Q: Which surface of the protein HOC11_00465 does this 80-residue minibinder cover?

Target: MVSFDDAKSLIDLARNSITTVFNKKSIDFTDSKIFSDMQGVFVTLHKLEKLRGCIGYPRAYYPLYEGVIRAARAAAFEDPRFPKVTSDELEDITIEISILTVPKKIEVDEHSQYPHLINIGKDGLIISKGNNSGLLLPQVFVEHNCTPVQALEFTCQKAGLHNDAWKDDEVEIQKFQSQVFKEEEPHGKIIEVM

Starting binder: MTITEYETSDPGFTKAKDFRNDDGHLIRIEAYDDEELLVTTVYVWVEVNGKQRLSRGIVYRNGEFEAVKFFPDDLALFEQ

This is the structural model for those sequences.
């Protein structure tokens, strides 16, 4: 569990990770090394309440502080859906961090059980089959008022699969939870939104 | 496929190459220190409702798998 003070430190780290690219300086993460647990993380950038970039690593490839640095830079500069963030633009951007539990396979006897094991408002999903894989964060399902079946269907589509692929024995379905903290305004108050 | 090479001041690199398919989608970035390829990111696109959507990026460092990054906020899936 990440506290509000910890979330503030990680959001500051994310912002500094982006700023140091503009200034061509090494990032100072000495105080952030206390966040050394291996956790998945996503960094989301909004501008004028619209998505500006969102990238993350759902598996624990990095200690949390390093994952934050890499995800922040990726969201700002390496999200091919958007132009690279500019230095002036950063002052209009709010930062959101999603800190993930380790994804766990949903075990069922029959596929009809999957919707009953998905908690909309808590669970994110990863669906995979062979080389096809897709992920949706729990806040996406809340924002779009998804039922559990809709969450399964959309995550199948995100993986490049037919919307009923969750009924396929060869498909793996994992769920995870996240703590989500965001700035209400650039450099502003931190709130917990999940 | 279109390849665009450019100088970059991103920390640790001096140049990069963007690879785009014929539809203009970014499918790979290679990042270099001078002539040494250090990082490759392969972008995986999937078809959803007849449209190409970005699914994930596979990161390789010095030729070795490092991580998979995801792009979870794709609102286009919900505009149908």
């Amino acid at each position: 569990m990440v506290s509000f003070d910890d979330a503030k430190s990680l959001i500051d780290l994310a912002r500094n990770s982006i700023t140091t690219v503009f200034n061509k300086k090494s990032i100072d993460f000495t105080d952030s090394k206390i966040f050394s647990d291996m956790q998945g993380v996503f960094v989301t950038l909004h501008k004028l309440e619209k998505l500006r970039g969102c990238i993350g690593y759902p598996r624990a490839y990095y200690p949390l502080y390093e994952g934050v640095i890499r995800a922040a830079r990726a969201a700002a500069f390496e999200d091919p859906r958007f132009p690279k963030v500019t230095s002036d633009e950063l002052e209009d951007i709010t930062i959101e961090i999603s800190i993930l539990t380790v994804p766990k396979k949903i075990e069922v006897d029959e596929h009809s059980q999957y919707p009953h094991l998905i908690n909309i408002g808590k669970d994110g999903l990863i669906i995979s089959k062979g080389n096809n894989s897709g992920l949706l964060l729990p806040q996406v399902f809340v924002e779009h008022n998804c039922t559990p079946v809709q969450a399964l269907e959309f995550t199948c589509q995100k993986a490049g699969l037919h919307n009923d692929a969750w009924k396929d024995d060869e498909v793996e379905i994992q769920k995870f939870q996240s703590q989500v903290f965001k700035e209400e305004e650039p450099h502003g108050k931190i709130i917990e939104v999940m | 496929m279109t390849i665009t090479e450019y100088e970059t001041s991103d920390p640790g690199f001096t140049k990069a190459k963007d690879f785009r398919n014929d539809d203009g989608h970014l499918i790979r970035i290679e990042a270099y220190d001078d002539e040494e390829l250090l990082v490759t990111t392969v972008y995986v696109w999937v078809e959803v409702n007849g449209k190409q959507r970005l699914s994930r990026g596979i990161v390789y460092r010095n030729g070795e798998f490092e991580a998979v990054k995801f792009f979870p906020d794709d609102l286009a899936l919900f505009e149908q």

A: It covers a largely hydrophobic patch around target Phe42, Ile55, Tyr57 and Leu135, bordered by charged Arg70, Glu78, Arg81 and Lys158. All structures and binding outcomes here are computed rather than measured.

Q: What does p.Phe71Ile do in the binder loop lying across that patch?

A: Phe71 contacts target Ile55, Asp79, Pro80 and Arg81. Computed binding stays level with the baseline, the best design so far, so the mutation is dropped. Isoleucine loses Asp79 and Pro80 but keeps the others and a backbone hydrogen bond to target Lys158, apparently enough.

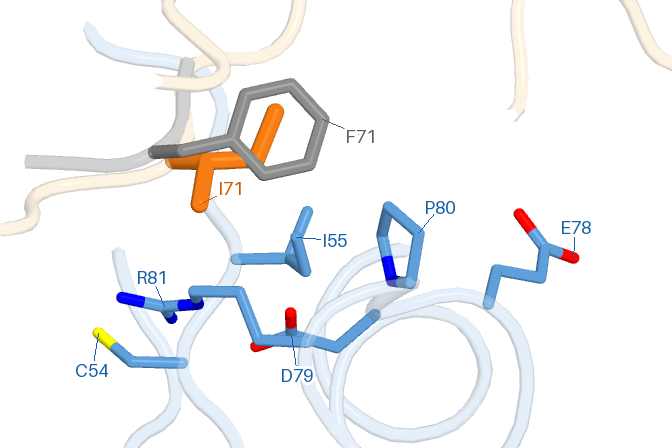
Binder p.Phe71Ile (old side chain gray, new orange) with target Ile55, Asp79, Pro80 and Arg81 (blue). Each close-up shows one of several predicted models, with close polar atoms joined by dashes; the text follows the consensus of the predictions, so the two can differ.

Q: And p.Ser9Asp with p.Phe78Leu?

A: Both sit in loops, Ser9 against target Lys24 and Phe78 against target Val140, His144 and Phe154. The predicted effect is neutral, and neither is kept. Aspartate forms a salt bridge with Lys24, while leucine retains only His144, so a gain and a loss may cancel.

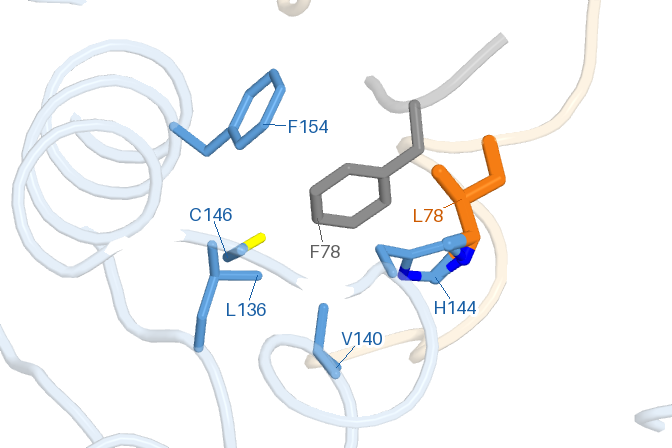
Binder p.Phe78Leu with target Val140, His144 and Phe154.

Q: What about p.Lys69Pro?

A: This loop lysine touches target Ile55 and Tyr57 and forms a salt bridge with Glu78. Computed binding goes up, making this variant the baseline. Proline keeps only Tyr57, but new hydrogen bonds link binder Val68 to target Tyr61 and binder Ser55 to target Lys158. Its rigid ring may favor a loop shape that fits.

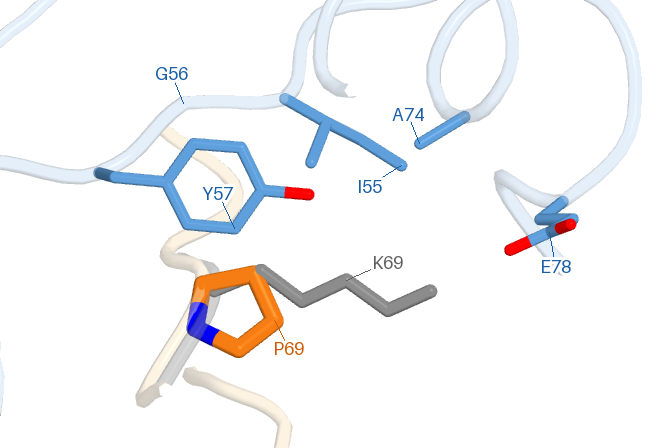
Binder p.Lys69Pro with target Ile55, Tyr57 and Glu78.

Q: And p.Pro69Asp?

A: Proline rests against target Tyr57. The predicted effect of replacing it is negative, so it stays. Aspartate touches target Ile55 instead and approaches Glu78, while binder Val68 loses its hydrogen bond. Charge repulsion and lost rigidity are plausible causes.

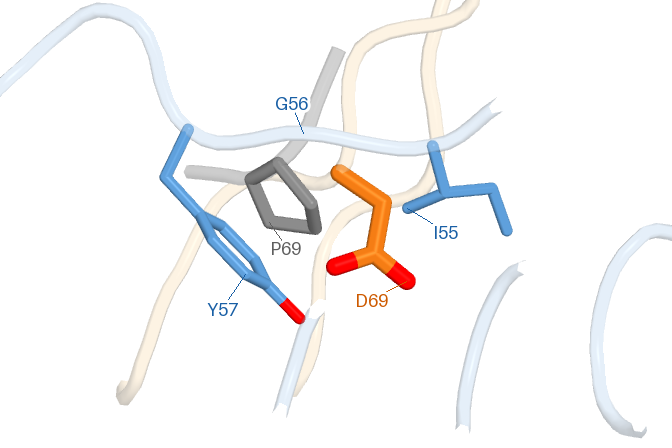
Binder p.Pro69Asp with target Ile55, Gly56 and Tyr57.

Q: How does p.Asp10Glu fare?

A: This loop aspartate grazes target Val21. Computed binding is about the same, and the baseline stands. The longer glutamate brings its negative charge near target Glu78 and finds no favorable partner.

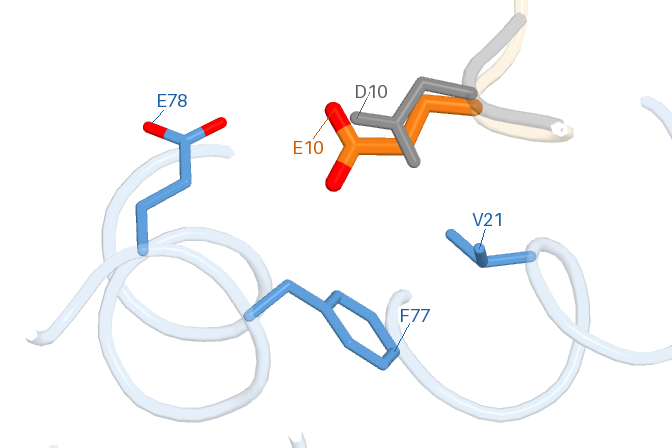
Binder p.Asp10Glu with target Val21, Phe77 and Glu78.

Q: What about p.Ser9Asn next door?

A: Serine touches target Lys24. No real change in binding is predicted, so serine remains. Asparagine, also polar and uncharged, meets the same lysine.

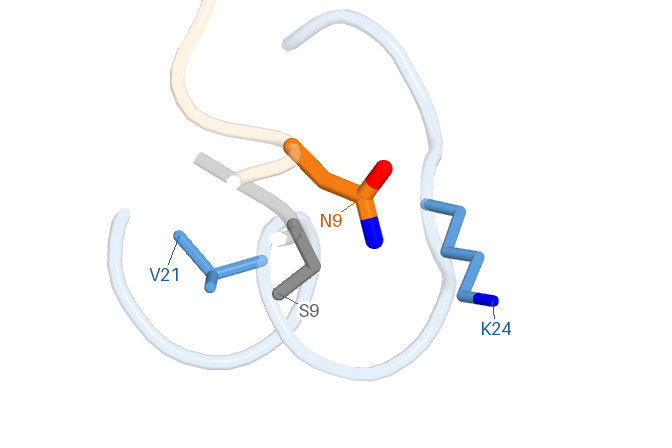
Binder p.Ser9Asn with target Val21 and Lys24.

Q: What happens with p.Ala31Lys plus p.Val68Glu?

A: Ala31, in strand 3, has no steady target contact; the loop backbone at Val68 hydrogen-bonds to target Tyr61. This variant is expected to be a stronger binder, and both mutations carry forward. Lys31 forms a salt bridge with target Glu78, while Glu68 only skims target Gly56, Tyr57, Pro58 and Tyr61. The bridge could explain the gain, but neither mutation is tested alone.

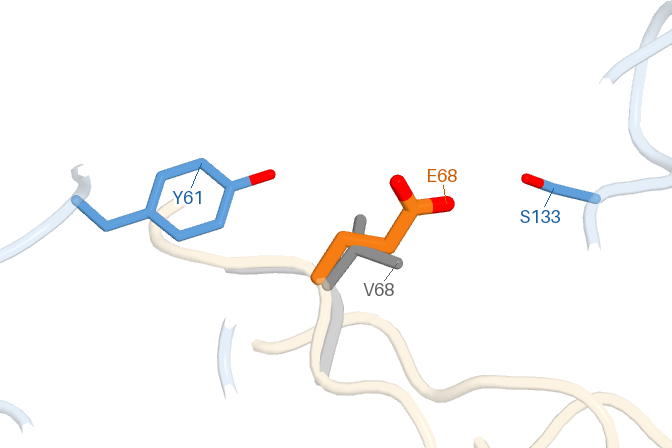
Binder p.Val68Glu with target Tyr61 and Ser133.

Q: And p.Arg53Ile in strand 5?

A: Arginine has no lasting partner on the target. The predicted effect is positive, so isoleucine joins the baseline. It merely brushes target Lys158, while binder Asp73 trades its salt bridge with target Arg81 for a backbone hydrogen bond. Removing positive charge near Lys158 may help, though the contacts give no clear explanation.

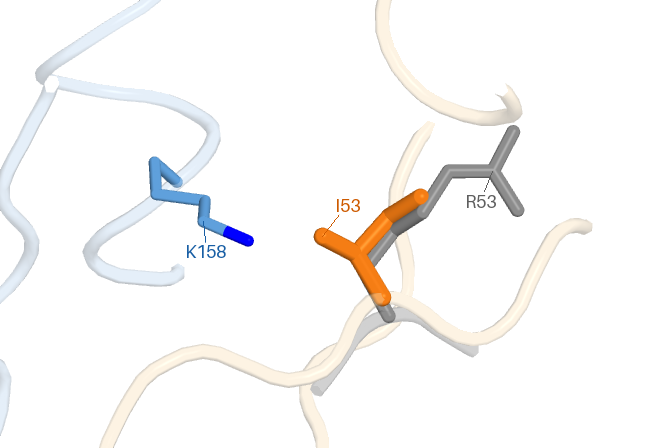
Binder p.Arg53Ile with target Lys158.

Q: What does the reversal p.Pro69Lys do now?

A: Proline still leans on target Tyr57. Computed binding goes down, so proline is retained. Lysine regains target Ile55 and the Glu78 salt bridge, which suggests that loop shape outweighs those contacts in this baseline.

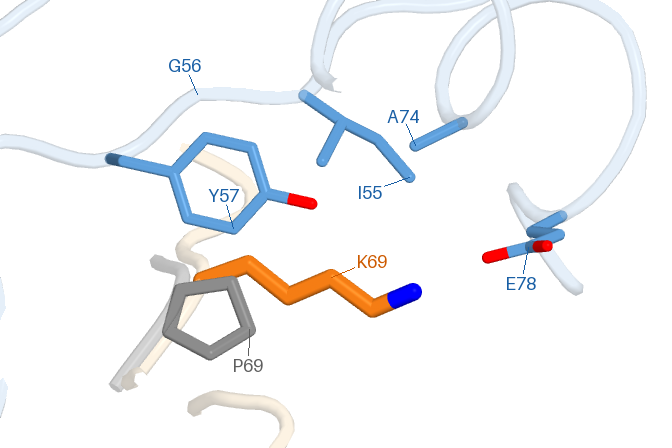
Binder p.Pro69Lys with target Ile55, Tyr57 and Glu78.

Q: How about p.Val48His in strand 4?

A: Valine lies against target Gln157. The predicted effect is neutral, and valine stays. Histidine adds a hydrogen bond to Gln157, perhaps only replacing one with water.

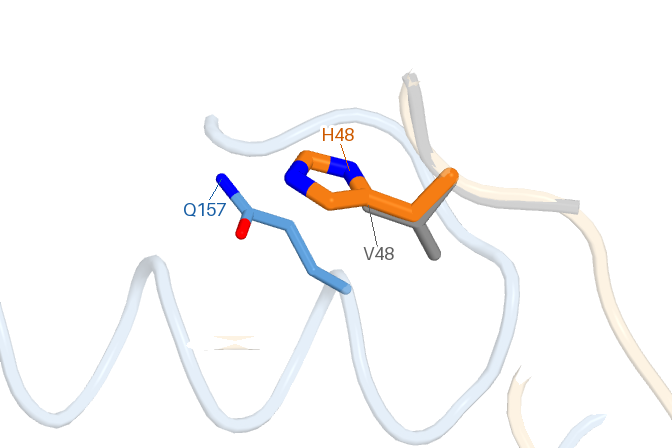
Binder p.Val48His with target Gln157.

Q: And p.Ala67Tyr together with p.Leu77Thr?

A: Ala67, in strand 6, nestles among target Tyr57, Tyr61 and Tyr62; loop residue Leu77 meets target Leu136, Phe154 and Lys158. The variant is expected to be a weaker binder and is set aside. Tyr67 loses Tyr62, Thr77 has no steady contact, and binder Lys31 and Tyr43 lose their bonds to target Glu78. Crowding at 67, lost hydrophobic contact at 77, or both could be responsible.

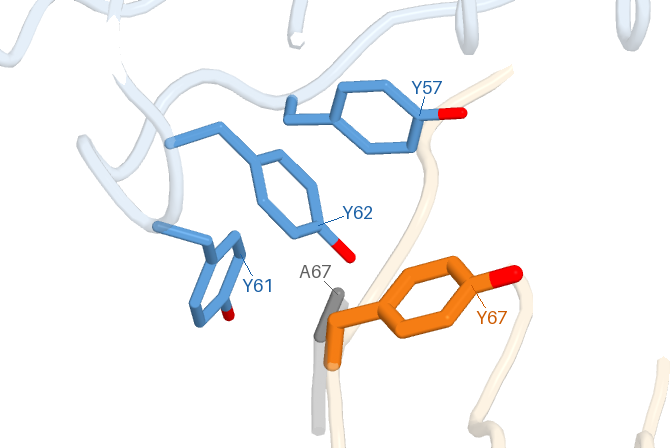
Binder p.Ala67Tyr with target Tyr57, Tyr61 and Tyr62.

Q: What does p.Val48Ile do?

A: Valine's partner is again target Gln157. Computed binding holds steady, leaving the baseline unchanged. Isoleucine also reaches target Gly160, but the extra carbon seems to matter little.

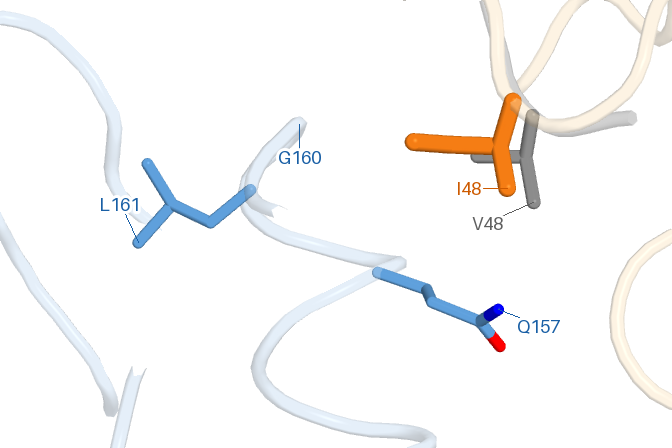
Binder p.Val48Ile with target Gln157, Gly160 and Leu161.

Q: And p.Glu66Phe in strand 6?

A: Glutamate touches and hydrogen-bonds to target Tyr62 and forms a salt bridge with target Arg70. Here the predicted effect is negative, so glutamate stays. Phenylalanine still touches Tyr62 but can make neither polar bond, the likely cost. Binder Ala67 also loses contact with Tyr62.

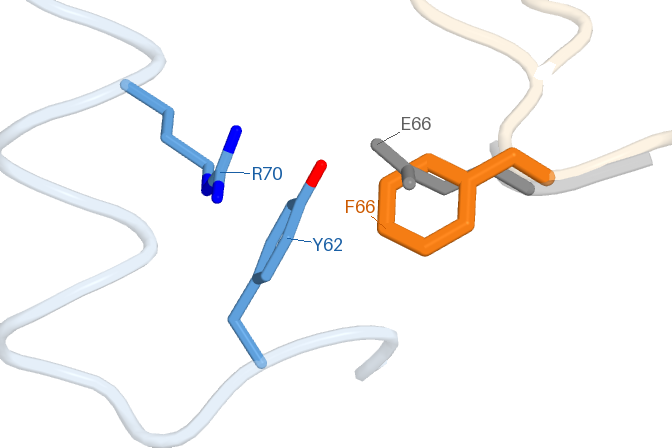
Binder p.Glu66Phe with target Tyr62 and Arg70.

Q: What about p.Asp73Phe?

A: This loop aspartate contacts target Leu51 and Val140, lies near the like-charged Glu143, and makes a backbone hydrogen bond to Arg81. Computed binding hardly moves, and the mutation is dropped. Phenylalanine removes the repulsion and adds target Cys54, Leu137 and Gln139; these contacts do not explain the flat result.

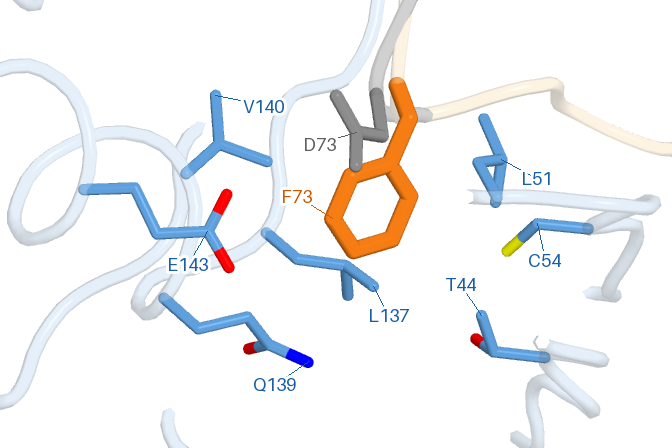
Binder p.Asp73Phe with target Leu51, Cys54, Leu137, Gln139 and Val140.

Q: How do p.Ser9Asn, p.Asp10Glu and p.Leu54Val fare together?

A: Ser9 now grazes target Val21 and Lys24, and Asp10 lies near target Glu78. Leu54, in strand 5, touches target Pro80 and Arg81, with a backbone hydrogen bond to Lys158. Computed binding goes up, and all three enter the baseline. Asn9 settles against Lys24, Glu10 reaches target Val21 and Arg73 while remaining near Glu78, and Val54 preserves leucine's contacts. Binder Tyr6 and Asp18 also engage target Lys84. The first two mutations are individually neutral in an earlier baseline, but valine is never tested alone, so the credit cannot be assigned.

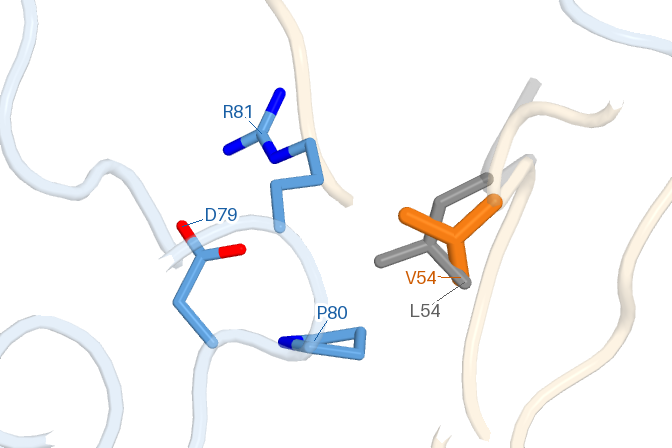
Binder p.Leu54Val with target Asp79, Pro80 and Arg81.

Q: And p.Pro69Lys combined with p.Leu75Glu?

A: Pro69 touches target Tyr57, while loop residue Leu75 has no steady partner. The predicted effect is neutral, and neither is adopted. Lysine again recovers target Ile55 and Glu78; Glu75 makes no lasting contact. The contacts leave it unclear why lysine is tolerated here.

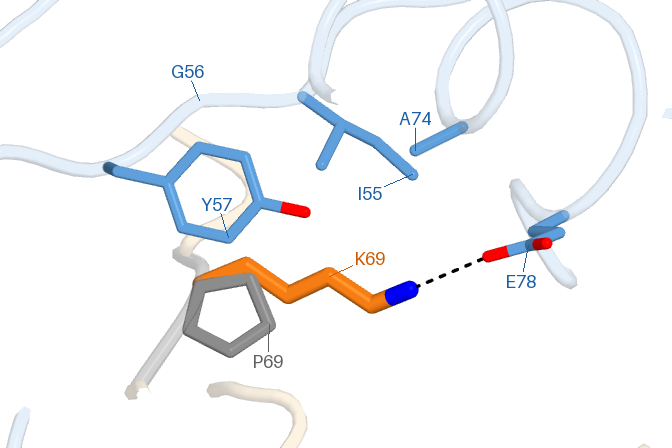
Binder p.Pro69Lys with target Ile55, Tyr57 and Glu78.

Q: What does p.Leu75Glu do alone?

A: Leucine makes no stable target contact. The variant is expected to bind about as well, so leucine remains. Glutamate touches target Leu51 and hydrogen-bonds to its backbone, a gain perhaps offset by shedding water.

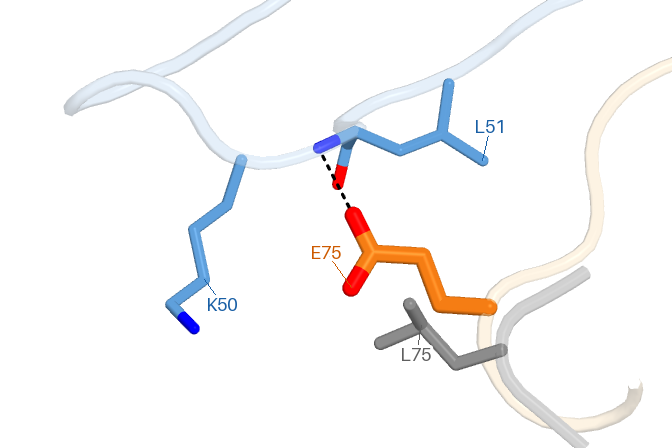
Binder p.Leu75Glu with target Lys50 and Leu51.

Q: How about p.Phe70Tyr?

A: This loop phenylalanine sits among target Phe42, Pro58, Ser133, Gly134 and Leu135, its backbone hydrogen-bonded to that of Gly56. Computed binding is essentially unchanged, and phenylalanine stays. Tyrosine keeps all this and adds a hydrogen bond to Ser133, suggesting that the shared ring does the work.

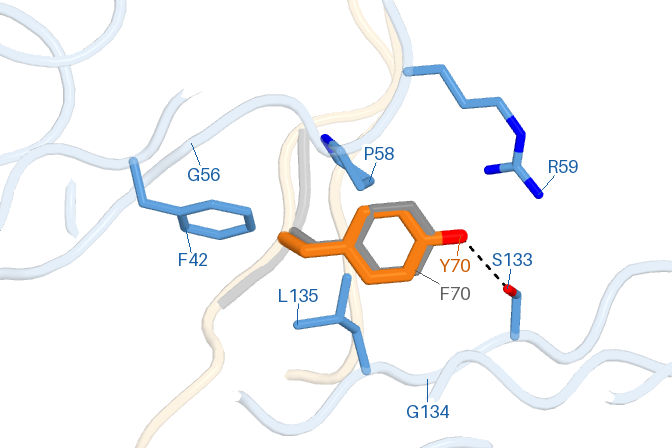
Binder p.Phe70Tyr with target Phe42, Pro58, Ser133 and Leu135.

Q: Which design ranks highest overall?

A: The one carrying p.Ser9Asn, p.Asp10Glu, p.Ala31Lys, p.Arg53Ile, p.Leu54Val, p.Val68Glu and p.Lys69Pro. It is expected to be a far stronger binder than the start, with a confidently predicted interface.

Its sequence: MTITEYETNEPGFTKAKDFRNDDGHLIRIEKYDDEELLVTTVYVWVEVNGKQIVSRGIVYRNGEFEAEPFFPDDLALFEQ

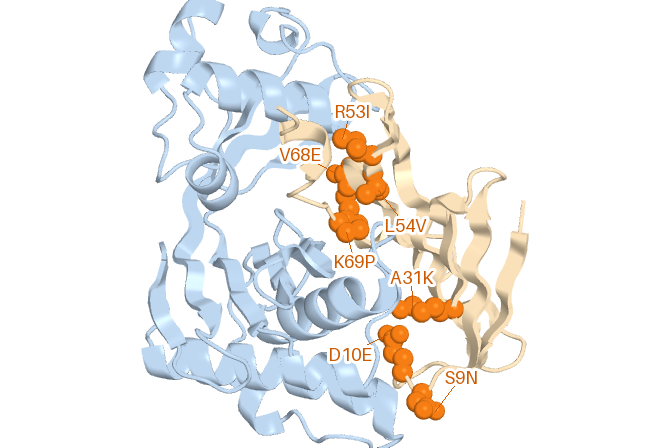
The final complex, with the target pale blue, the binder pale orange and side chains differing from the start as orange spheres.

Q: What does this target want from a binder?

A: The predictions favor a loop that lays hydrophobic side chains across the central patch: an aromatic ring at binder position 70, Pro72 against target Phe42 and Leu135, and Leu77 and Phe78 toward target Leu136 and Phe154. Position 71 accepts phenylalanine or isoleucine. Proline is preferred at 69, although lysine matches it in one combination.

Around that loop, they favor glutamate at binder position 66 facing target Tyr62 and Arg70, and isoleucine over arginine at 53. Binder Lys31, paired with target Glu78, is favored together with Glu68, as are Asn9, Glu10 and Val54 as a group.

They disfavor aspartate at 69, phenylalanine at 66, and tyrosine at 67 combined with threonine at 77. The extra contacts made at 48, 70, 73 and 75 bring no predicted gain.